# Designing a minibinder against a bacterial RelE/ParE-like toxin

The target is the RelE/ParE-like toxin component of a bacterial toxin-antitoxin system.

Target sequence: MPIQHKIYPEARRRMIDIWHYTDKKWGEQQADKYIRGIYNAIEKASESKYLWRKVEHEEIKGIFYIIYQYHHIFFRELSEGRLGVVNVLHSRMDIPSRLKESIE

Starting binder sequence: NAEPSDEEMDDFFLRAERGEFSEYAEKAARYFALFDALLESLGFGEDIDTEEWFDRLLEFLRKKSRADRAAAQ

Predicted starting complex, target first:
Amino acid sequence: MPIQHKIYPEARRRMIDIWHYTDKKWGEQQADKYIRGIYNAIEKASESKYLWRKVEHEEIKGIFYIIYQYHHIFFRELSEGRLGVVNVLHSRMDIPSRLKESIE
Amino acid sequence: NAEPSDEEMDDFFLRAERGEFSEYAEKAARYFALFDALLESLGFGEDIDTEEWFDRLLEFLRKKSRADRAAAQ
Repeated sequence: MPIQHKIYPEARRRMIDIWHYTDKKWGEQQADKYIRGIYNAIEKASESKYLWRKVEHEEIKGIFYIIYQYHHIFFRELSEGRLGVVNVLHSRMDIPSRLKESIE
Repeated sequence: NAEPSDEEMDDFFLRAERGEFSEYAEKAARYFALFDALLESLGFGEDIDTEEWFDRLLEFLRKKSRADRAAAQ
């Protein structure tokens, strides 16, 4: 049965950014490879809760993440094994600040 | 071009996401709006399965990027 994870608007925008920057710098094949890697990481996370890391911040509740290469993929747990992917941020960004913007 | 090194990719993504390449952000925002409109016109709201969503996203991005390059010639 196909899984209907929810890809939130900020996460959608960031993945389009990542594809576009990668395509301009290194070409379409590299851009596709990276975005496909993000998809595979999301699917792996949905199958394996032991991979989840929790965002530890007083103002950010119920958000988990996994790391794919240079990015943190942030998500929350939804019903029926689905994930809500709330953002995708480079690992060295100011993550609490950017996540609070995504939630608000 | 050769495959990028880990250091090259890490640095580039960081700089891009900090806004050093603002022209890319504007184009990406337009792509986002067009892709959402495309899915809506095909009857795919938020109920599309994730694998199909990614397949359609990549197909759209490739087609749009190629079309933009052709129009710029």

All structures and outcomes here are computed predictions, and none has been measured in the laboratory.

## Phenylalanine in place of Leu14

Would phenylalanine at binder position 14 tighten or loosen the predicted grip?

Result: Neither, likely. The first-helix leucine lies against the target's His90 and Arg92, and the ring adds Met93 without evident benefit. The parent sequence, meaning the best design so far, stays unchanged.

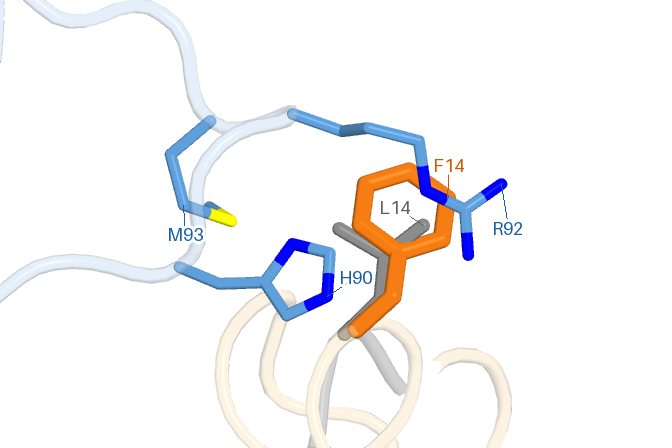
Phenylalanine in place of Leu14 near His90, Arg92 and Met93, with the old side chain gray, the new one orange and target residues blue. Each close-up shows one of several predicted models, with close polar atoms joined by dashes; the text counts only contacts that most of the models share.

## Tryptophan in place of Ala16

Judge this variant: does predicted binding drop?

Result: Yes, it drops, and alanine stays. Tryptophan keeps alanine's contact with the target's Tyr21 and reaches Lys24, but the binder's Glu17 loses hydrogen bonds to the target's His71 and His90 backbone. The bulky ring may displace its neighbor.

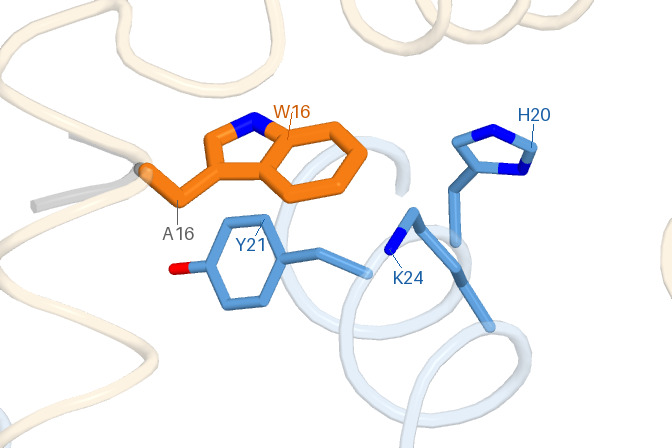
Tryptophan in place of Ala16, with the target's His20, Tyr21 and Lys24.

## Asparagine in place of Asp6, methionine in place of Phe12, leucine in place of Glu46, aspartate in place of Glu51

Good or bad for predicted binding: these changes together?

Result: Very bad, and all are discarded. Asn6, Met12 and Asp51 keep their predecessors' partners, but uncharged Leu46 forfeits a salt bridge to the target's Lys6. The binder's Glu17 also loses its hydrogen bonds to the target's His71 and His90. No single change can be blamed.

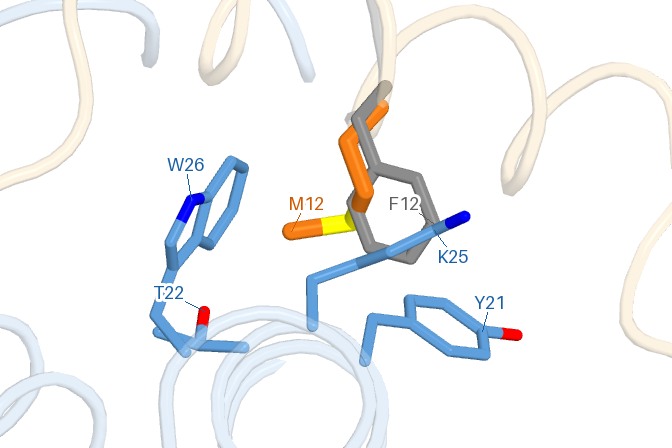
Methionine in place of Phe12, with the target's Tyr21, Thr22, Lys25 and Trp26.

## Serine in place of Asp47

Is predicted binding impaired by serine in this binder loop?

Result: No, it's preserved, and the parent sequence stands. Both residues hydrogen-bond to the target's Gln4 through their backbone, so the side chain probably matters little.

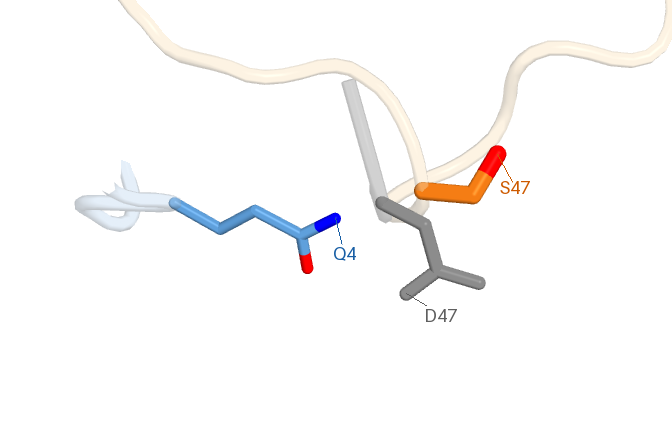
Serine in place of Asp47, with the target's Gln4.

## Glutamine in place of Phe32

Is this variant predicted to be affinity-enhancing, affinity-reducing or neutral?

Result: Neutral, so phenylalanine remains. The second-helix ring rests on the target's Arg12, Arg13 and Ile16. Glutamine gives up Arg12 but hydrogen-bonds to the target's Pro9 backbone, perhaps an even trade.

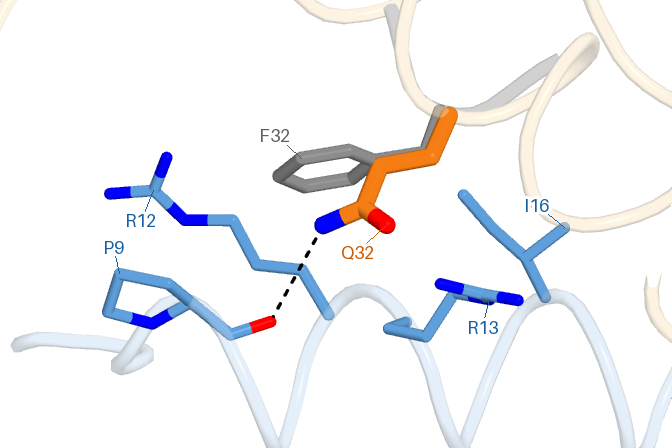
Glutamine in place of Phe32, with the target's Pro9, Arg12, Arg13 and Ile16.

## Leucine in place of Phe13

Would leucine here tighten or loosen the modelled grip?

Result: Tighten it, and this becomes the parent sequence. Phenylalanine presses against the target's Ile18, Tyr34, Tyr70 and His71, whereas leucine only grazes that area. The binder's Glu17 leaves the target's His90 and settles against Tyr21 and His71. A smaller hydrophobic residue may let the first helix seat better.

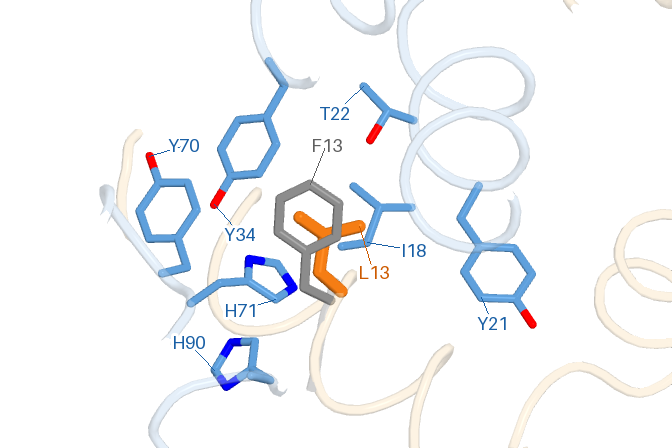
Leucine in place of Phe13, with target residues including Ile18, Tyr34, Tyr70 and His71.

## Phenylalanine in place of Trp53

Judge this third-helix variant: does computed binding drop?

Result: No, it climbs, and the change joins the parent sequence. The smaller ring keeps the target's Ile7 and Arg12 but loses Met15, while the binder's Phe32 gains the target's Pro9. An easier fit is plausible, though the contacts do not establish it.

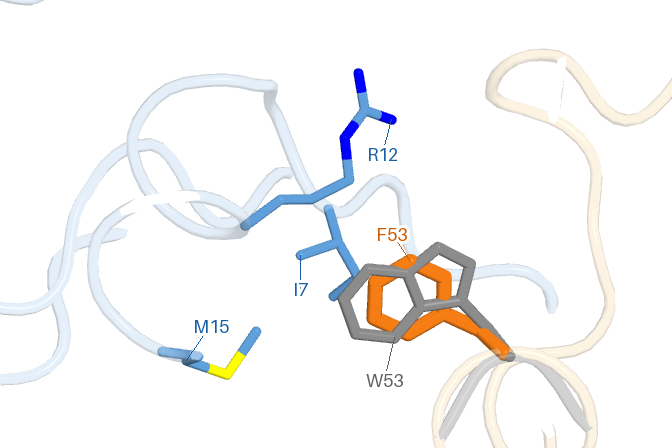
Phenylalanine in place of Trp53, with the target's Ile7, Arg12 and Met15.

## Phenylalanine in place of Leu14, proline in place of Ser22, glutamate in place of Ala33, glutamate in place of Asp36

Good or bad for modelled binding: this combination?

Result: Good, and all four are carried forward. Phe14 meets the same target residues as leucine now does, Glu36 retains the salt bridge to the target's Arg12, and positions 22 and 33 have no lasting target contact before or after. The contacts neither explain the gain nor single out a change.

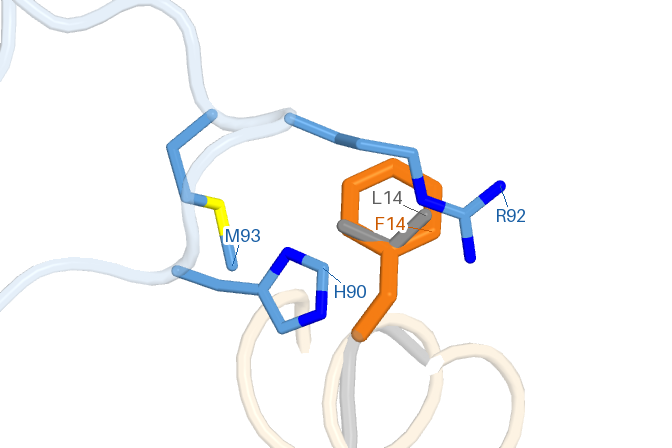
Phenylalanine in place of Leu14, with the target's His90, Arg92 and Met93.

## Threonine in place of Lys27

Is computed binding impaired by this second-helix change?

Result: No, it's preserved, and lysine stays. Both residues touch the target's His20, so length and positive charge seem dispensable.

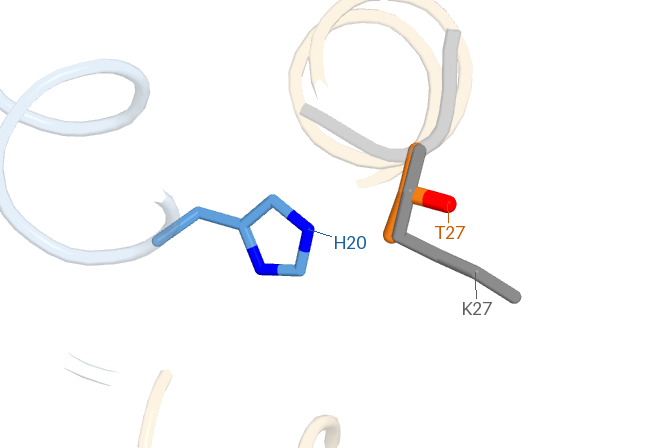
Threonine in place of Lys27, with the target's His20.

## Glutamine in place of Glu8, leucine in place of Phe12, glycine in place of Glu17, tryptophan in place of Arg62

Classify this variant's predicted effect: affinity-enhancing, affinity-reducing or neutral?

Result: Strongly affinity-reducing, so it is set aside. Gln8 touches the target's Trp26 more firmly, and Leu12 keeps phenylalanine's partners. However, Gly17 loses the hydrogen bond to the target's His71, and Trp62 loses the salt bridge to its Asp32. Either loss could matter, as could glycine's tendency to destabilize helices.

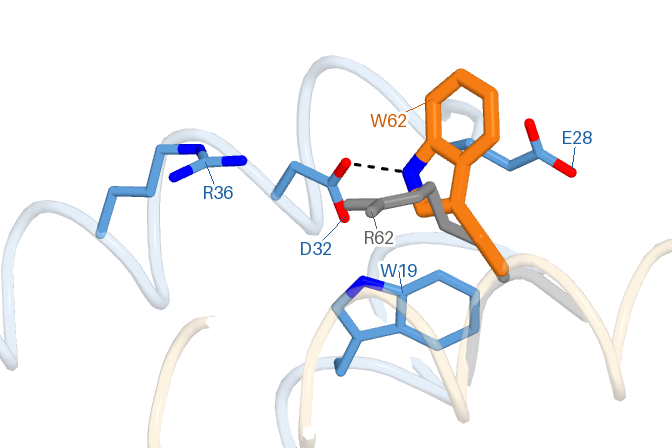
Tryptophan in place of Arg62, with the target's Trp19, Glu28, Asp32 and Arg36.

## Serine in place of Asp49

Would this loop change tighten or loosen the predicted hold?

Result: Probably neither, and it is not kept. Serine touches the target's Pro2 as aspartate does. The binder's Asp47 loses its backbone bond to the target's Gln4 at little apparent cost.

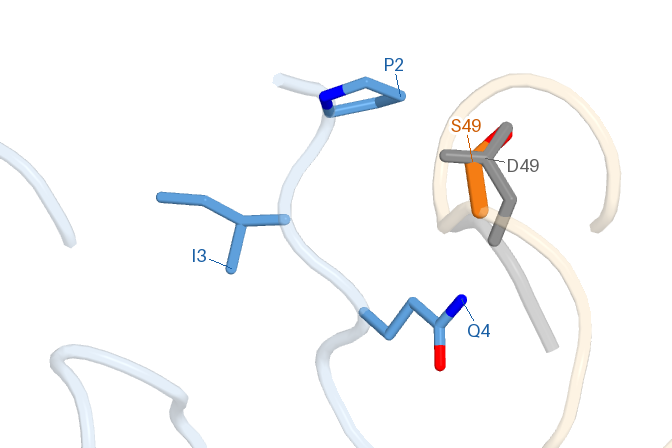
Serine in place of Asp49, with the target's Pro2, Ile3 and Gln4.

## Proline in place of Ala2, glutamate in place of Asp6, tyrosine in place of Phe44, phenylalanine in place of Leu58

Judge these changes together: does predicted binding drop?

Result: No, it holds steady, and the parent sequence stands. The binder's Pro2 only brushes the target's Trp26, and position 44 stays out of steady contact. Glu6 still touches the target's Tyr70 but loses the hydrogen bond, while Phe58 covers its Asp32, Ile35 and Arg36 as leucine does. Small effects could be cancelling.

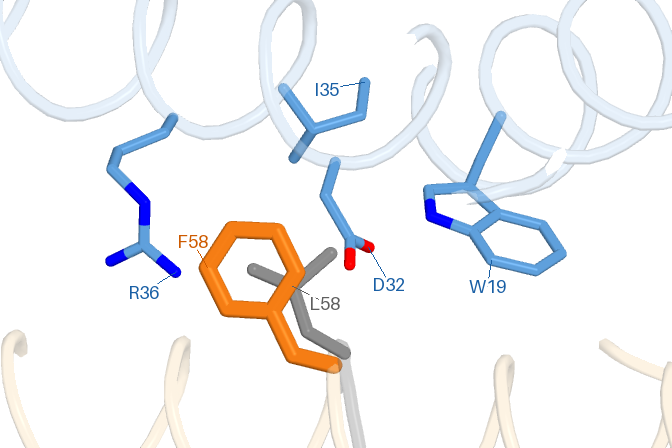
Phenylalanine in place of Leu58, with the target's Trp19, Asp32, Ile35 and Arg36.

## Leucine in place of Glu17

Good or bad for computed binding: leucine at this position?

Result: Very bad, so glutamate stays. Glutamate lies against the target's Tyr21 and hydrogen-bonds to His71; leucine cannot make that bond and touches Met93 instead. The binder's Asp11 also loses its salt bridge to the target's Arg92. This lone change suggests that Glu17 anchors the first helix, consistent with the glycine-containing variant.

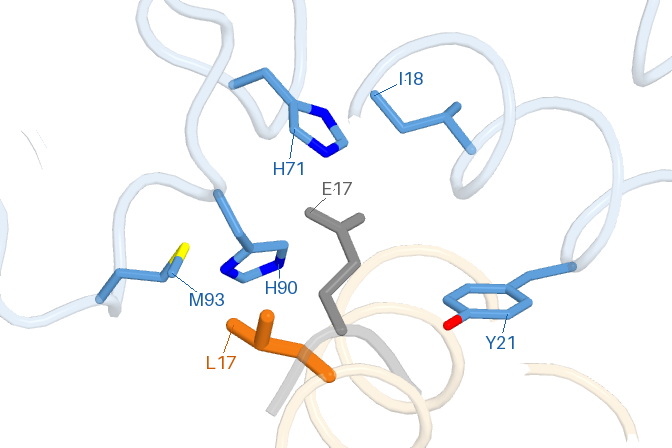
Leucine in place of Glu17, with target residues including Tyr21, His71 and Met93.

## Methionine in place of Phe14

Is modelled binding impaired by methionine here?

Result: No, it's preserved, and phenylalanine remains. Methionine keeps the target's His90 and Arg92 but not Met93. The position appears to accept several sizable hydrophobic side chains.

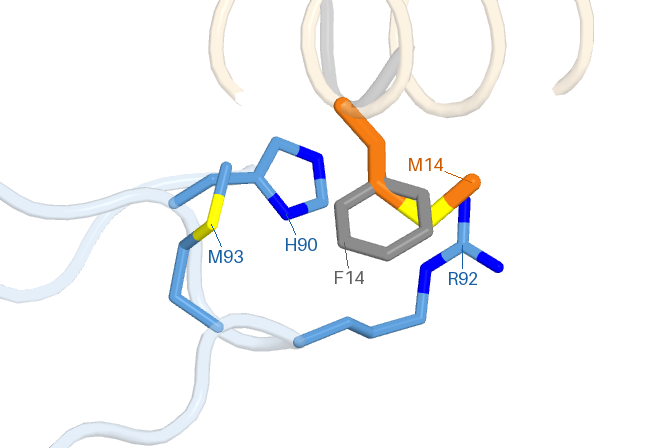
Methionine in place of Phe14, with the target's His90, Arg92 and Met93.

## Tyrosine in place of Phe12

Is this variant expected to be affinity-enhancing, affinity-reducing or neutral?

Result: Neutral, and it is not adopted. Both rings nestle against the target's Tyr21, Lys25 and Trp26. The hydroxyl adds a hydrogen bond to the Tyr21 backbone, which may only repay the cost of shedding water.

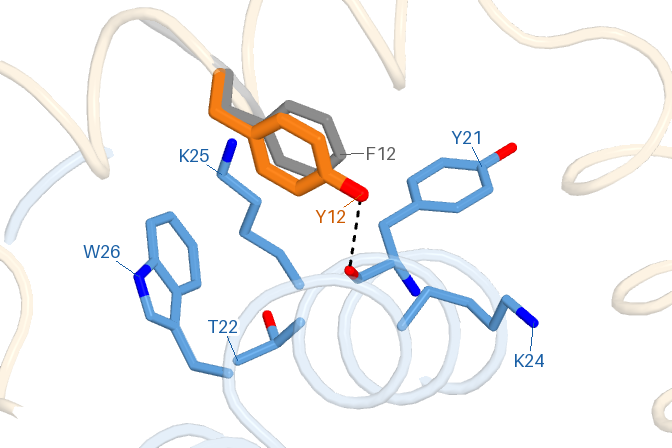
Tyrosine in place of Phe12, with target residues including Tyr21, Lys25 and Trp26.

## Methionine in place of Glu8, tyrosine in place of Asp10, leucine in place of Phe12, valine in place of Ala25

Would these changes tighten or loosen the predicted grip?

Result: Loosen it greatly, and none is kept. Positions 8 and 25 remain marginal contacts. Tyr10 gives up aspartate's salt bridge to the target's Arg92 and its side-chain hydrogen bond to His90, while Leu12 loses the target's Tyr21. Both changes are plausible causes, but neither is isolated.

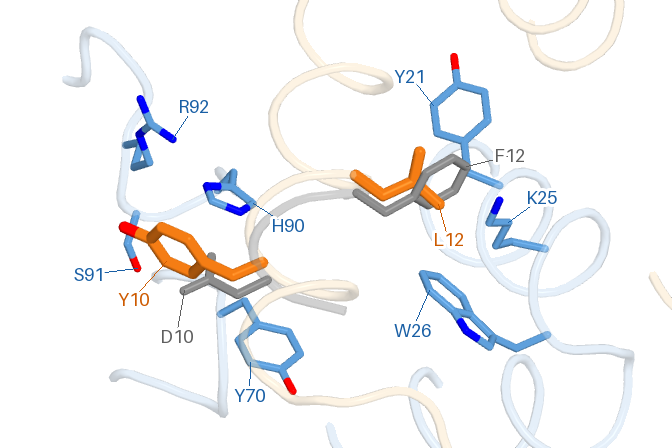
Tyrosine in place of Asp10 and leucine in place of Phe12, with target residues including Tyr21, Trp26, His90 and Arg92.

## Tyrosine in place of Ala16

Judge this variant: does modelled binding drop?

Result: Yes, it drops sharply, and alanine stays. Tyrosine keeps the target's Tyr21 and adds a hydrogen bond to its Asp17, yet the binder's Glu17 shifts from lying against the target's Tyr21 and His71 toward His90. As with tryptophan, bulk here seems to disturb that neighbor.

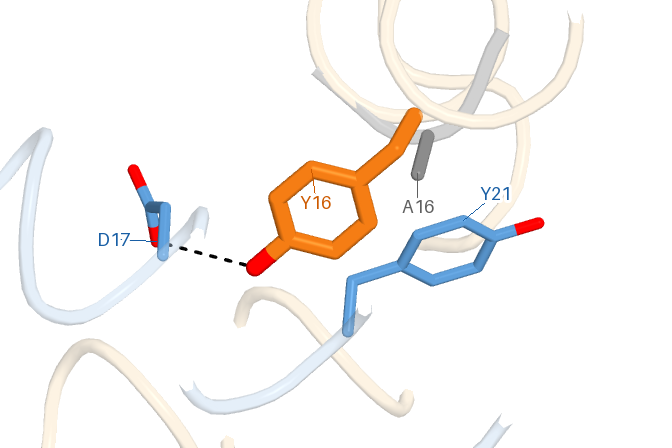
Tyrosine in place of Ala16, with the target's Asp17 and Tyr21.

## Histidine in place of Phe35

Good or bad for predicted binding: histidine in the second helix?

Result: Neither good nor bad, so the parent sequence stands. Both rings touch the target's Ile16, a contact that apparently tolerates more polarity.

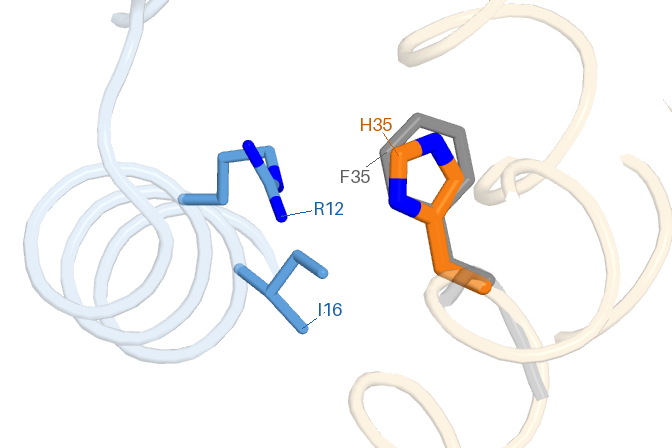
Histidine in place of Phe35, with the target's Arg12 and Ile16.

## What this target wants from a binder

The best design carries Leu13, Phe14, Pro22, Glu33, Glu36 and Phe53, and is predicted to bind far better than the starting one.

Final binder sequence: NAEPSDEEMDDFLFRAERGEFPEYAEKAARYFELFEALLESLGFGEDIDTEEFFDRLLEFLRKKSRADRAAAQ

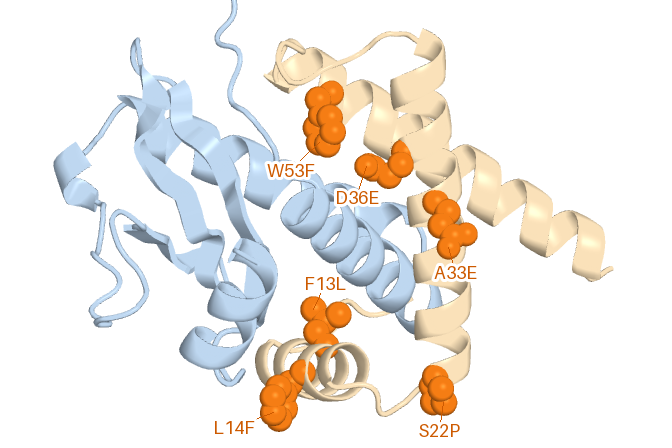
The final complex, with the target pale blue, the binder pale orange and side chains that differ from the start as orange spheres.

In the binder's first helix, the predictions favor glutamate at 17 for the target's His71, a small residue at 16, and leucine over phenylalanine at 13. Position 14 accepts various hydrophobic residues. Less certainly, they favor aspartate at 10 and an aromatic ring at 12, since replacements that remove these features appear only in combined changes.

In the third helix, they favor phenylalanine over tryptophan at 53. The binder's Phe54, Leu57, Leu58 and Leu61 cover the target's Met15, Ile16, Trp19 and Ile35. Around them, acidic binder residues 36, 46 and 55 pair with the target's Arg12, Lys6 and Arg36, and binder arginines 62, 66 and 69 meet its Asp32, Glu28 and Asp23. These contacts persist in the model but are not tested individually.

Binder positions 27, 32, 35, 47 and 49 tolerate the changes tried. Above all, the predictions favor avoiding large rings at 16 and nonpolar replacements at 17, even when they add new contacts.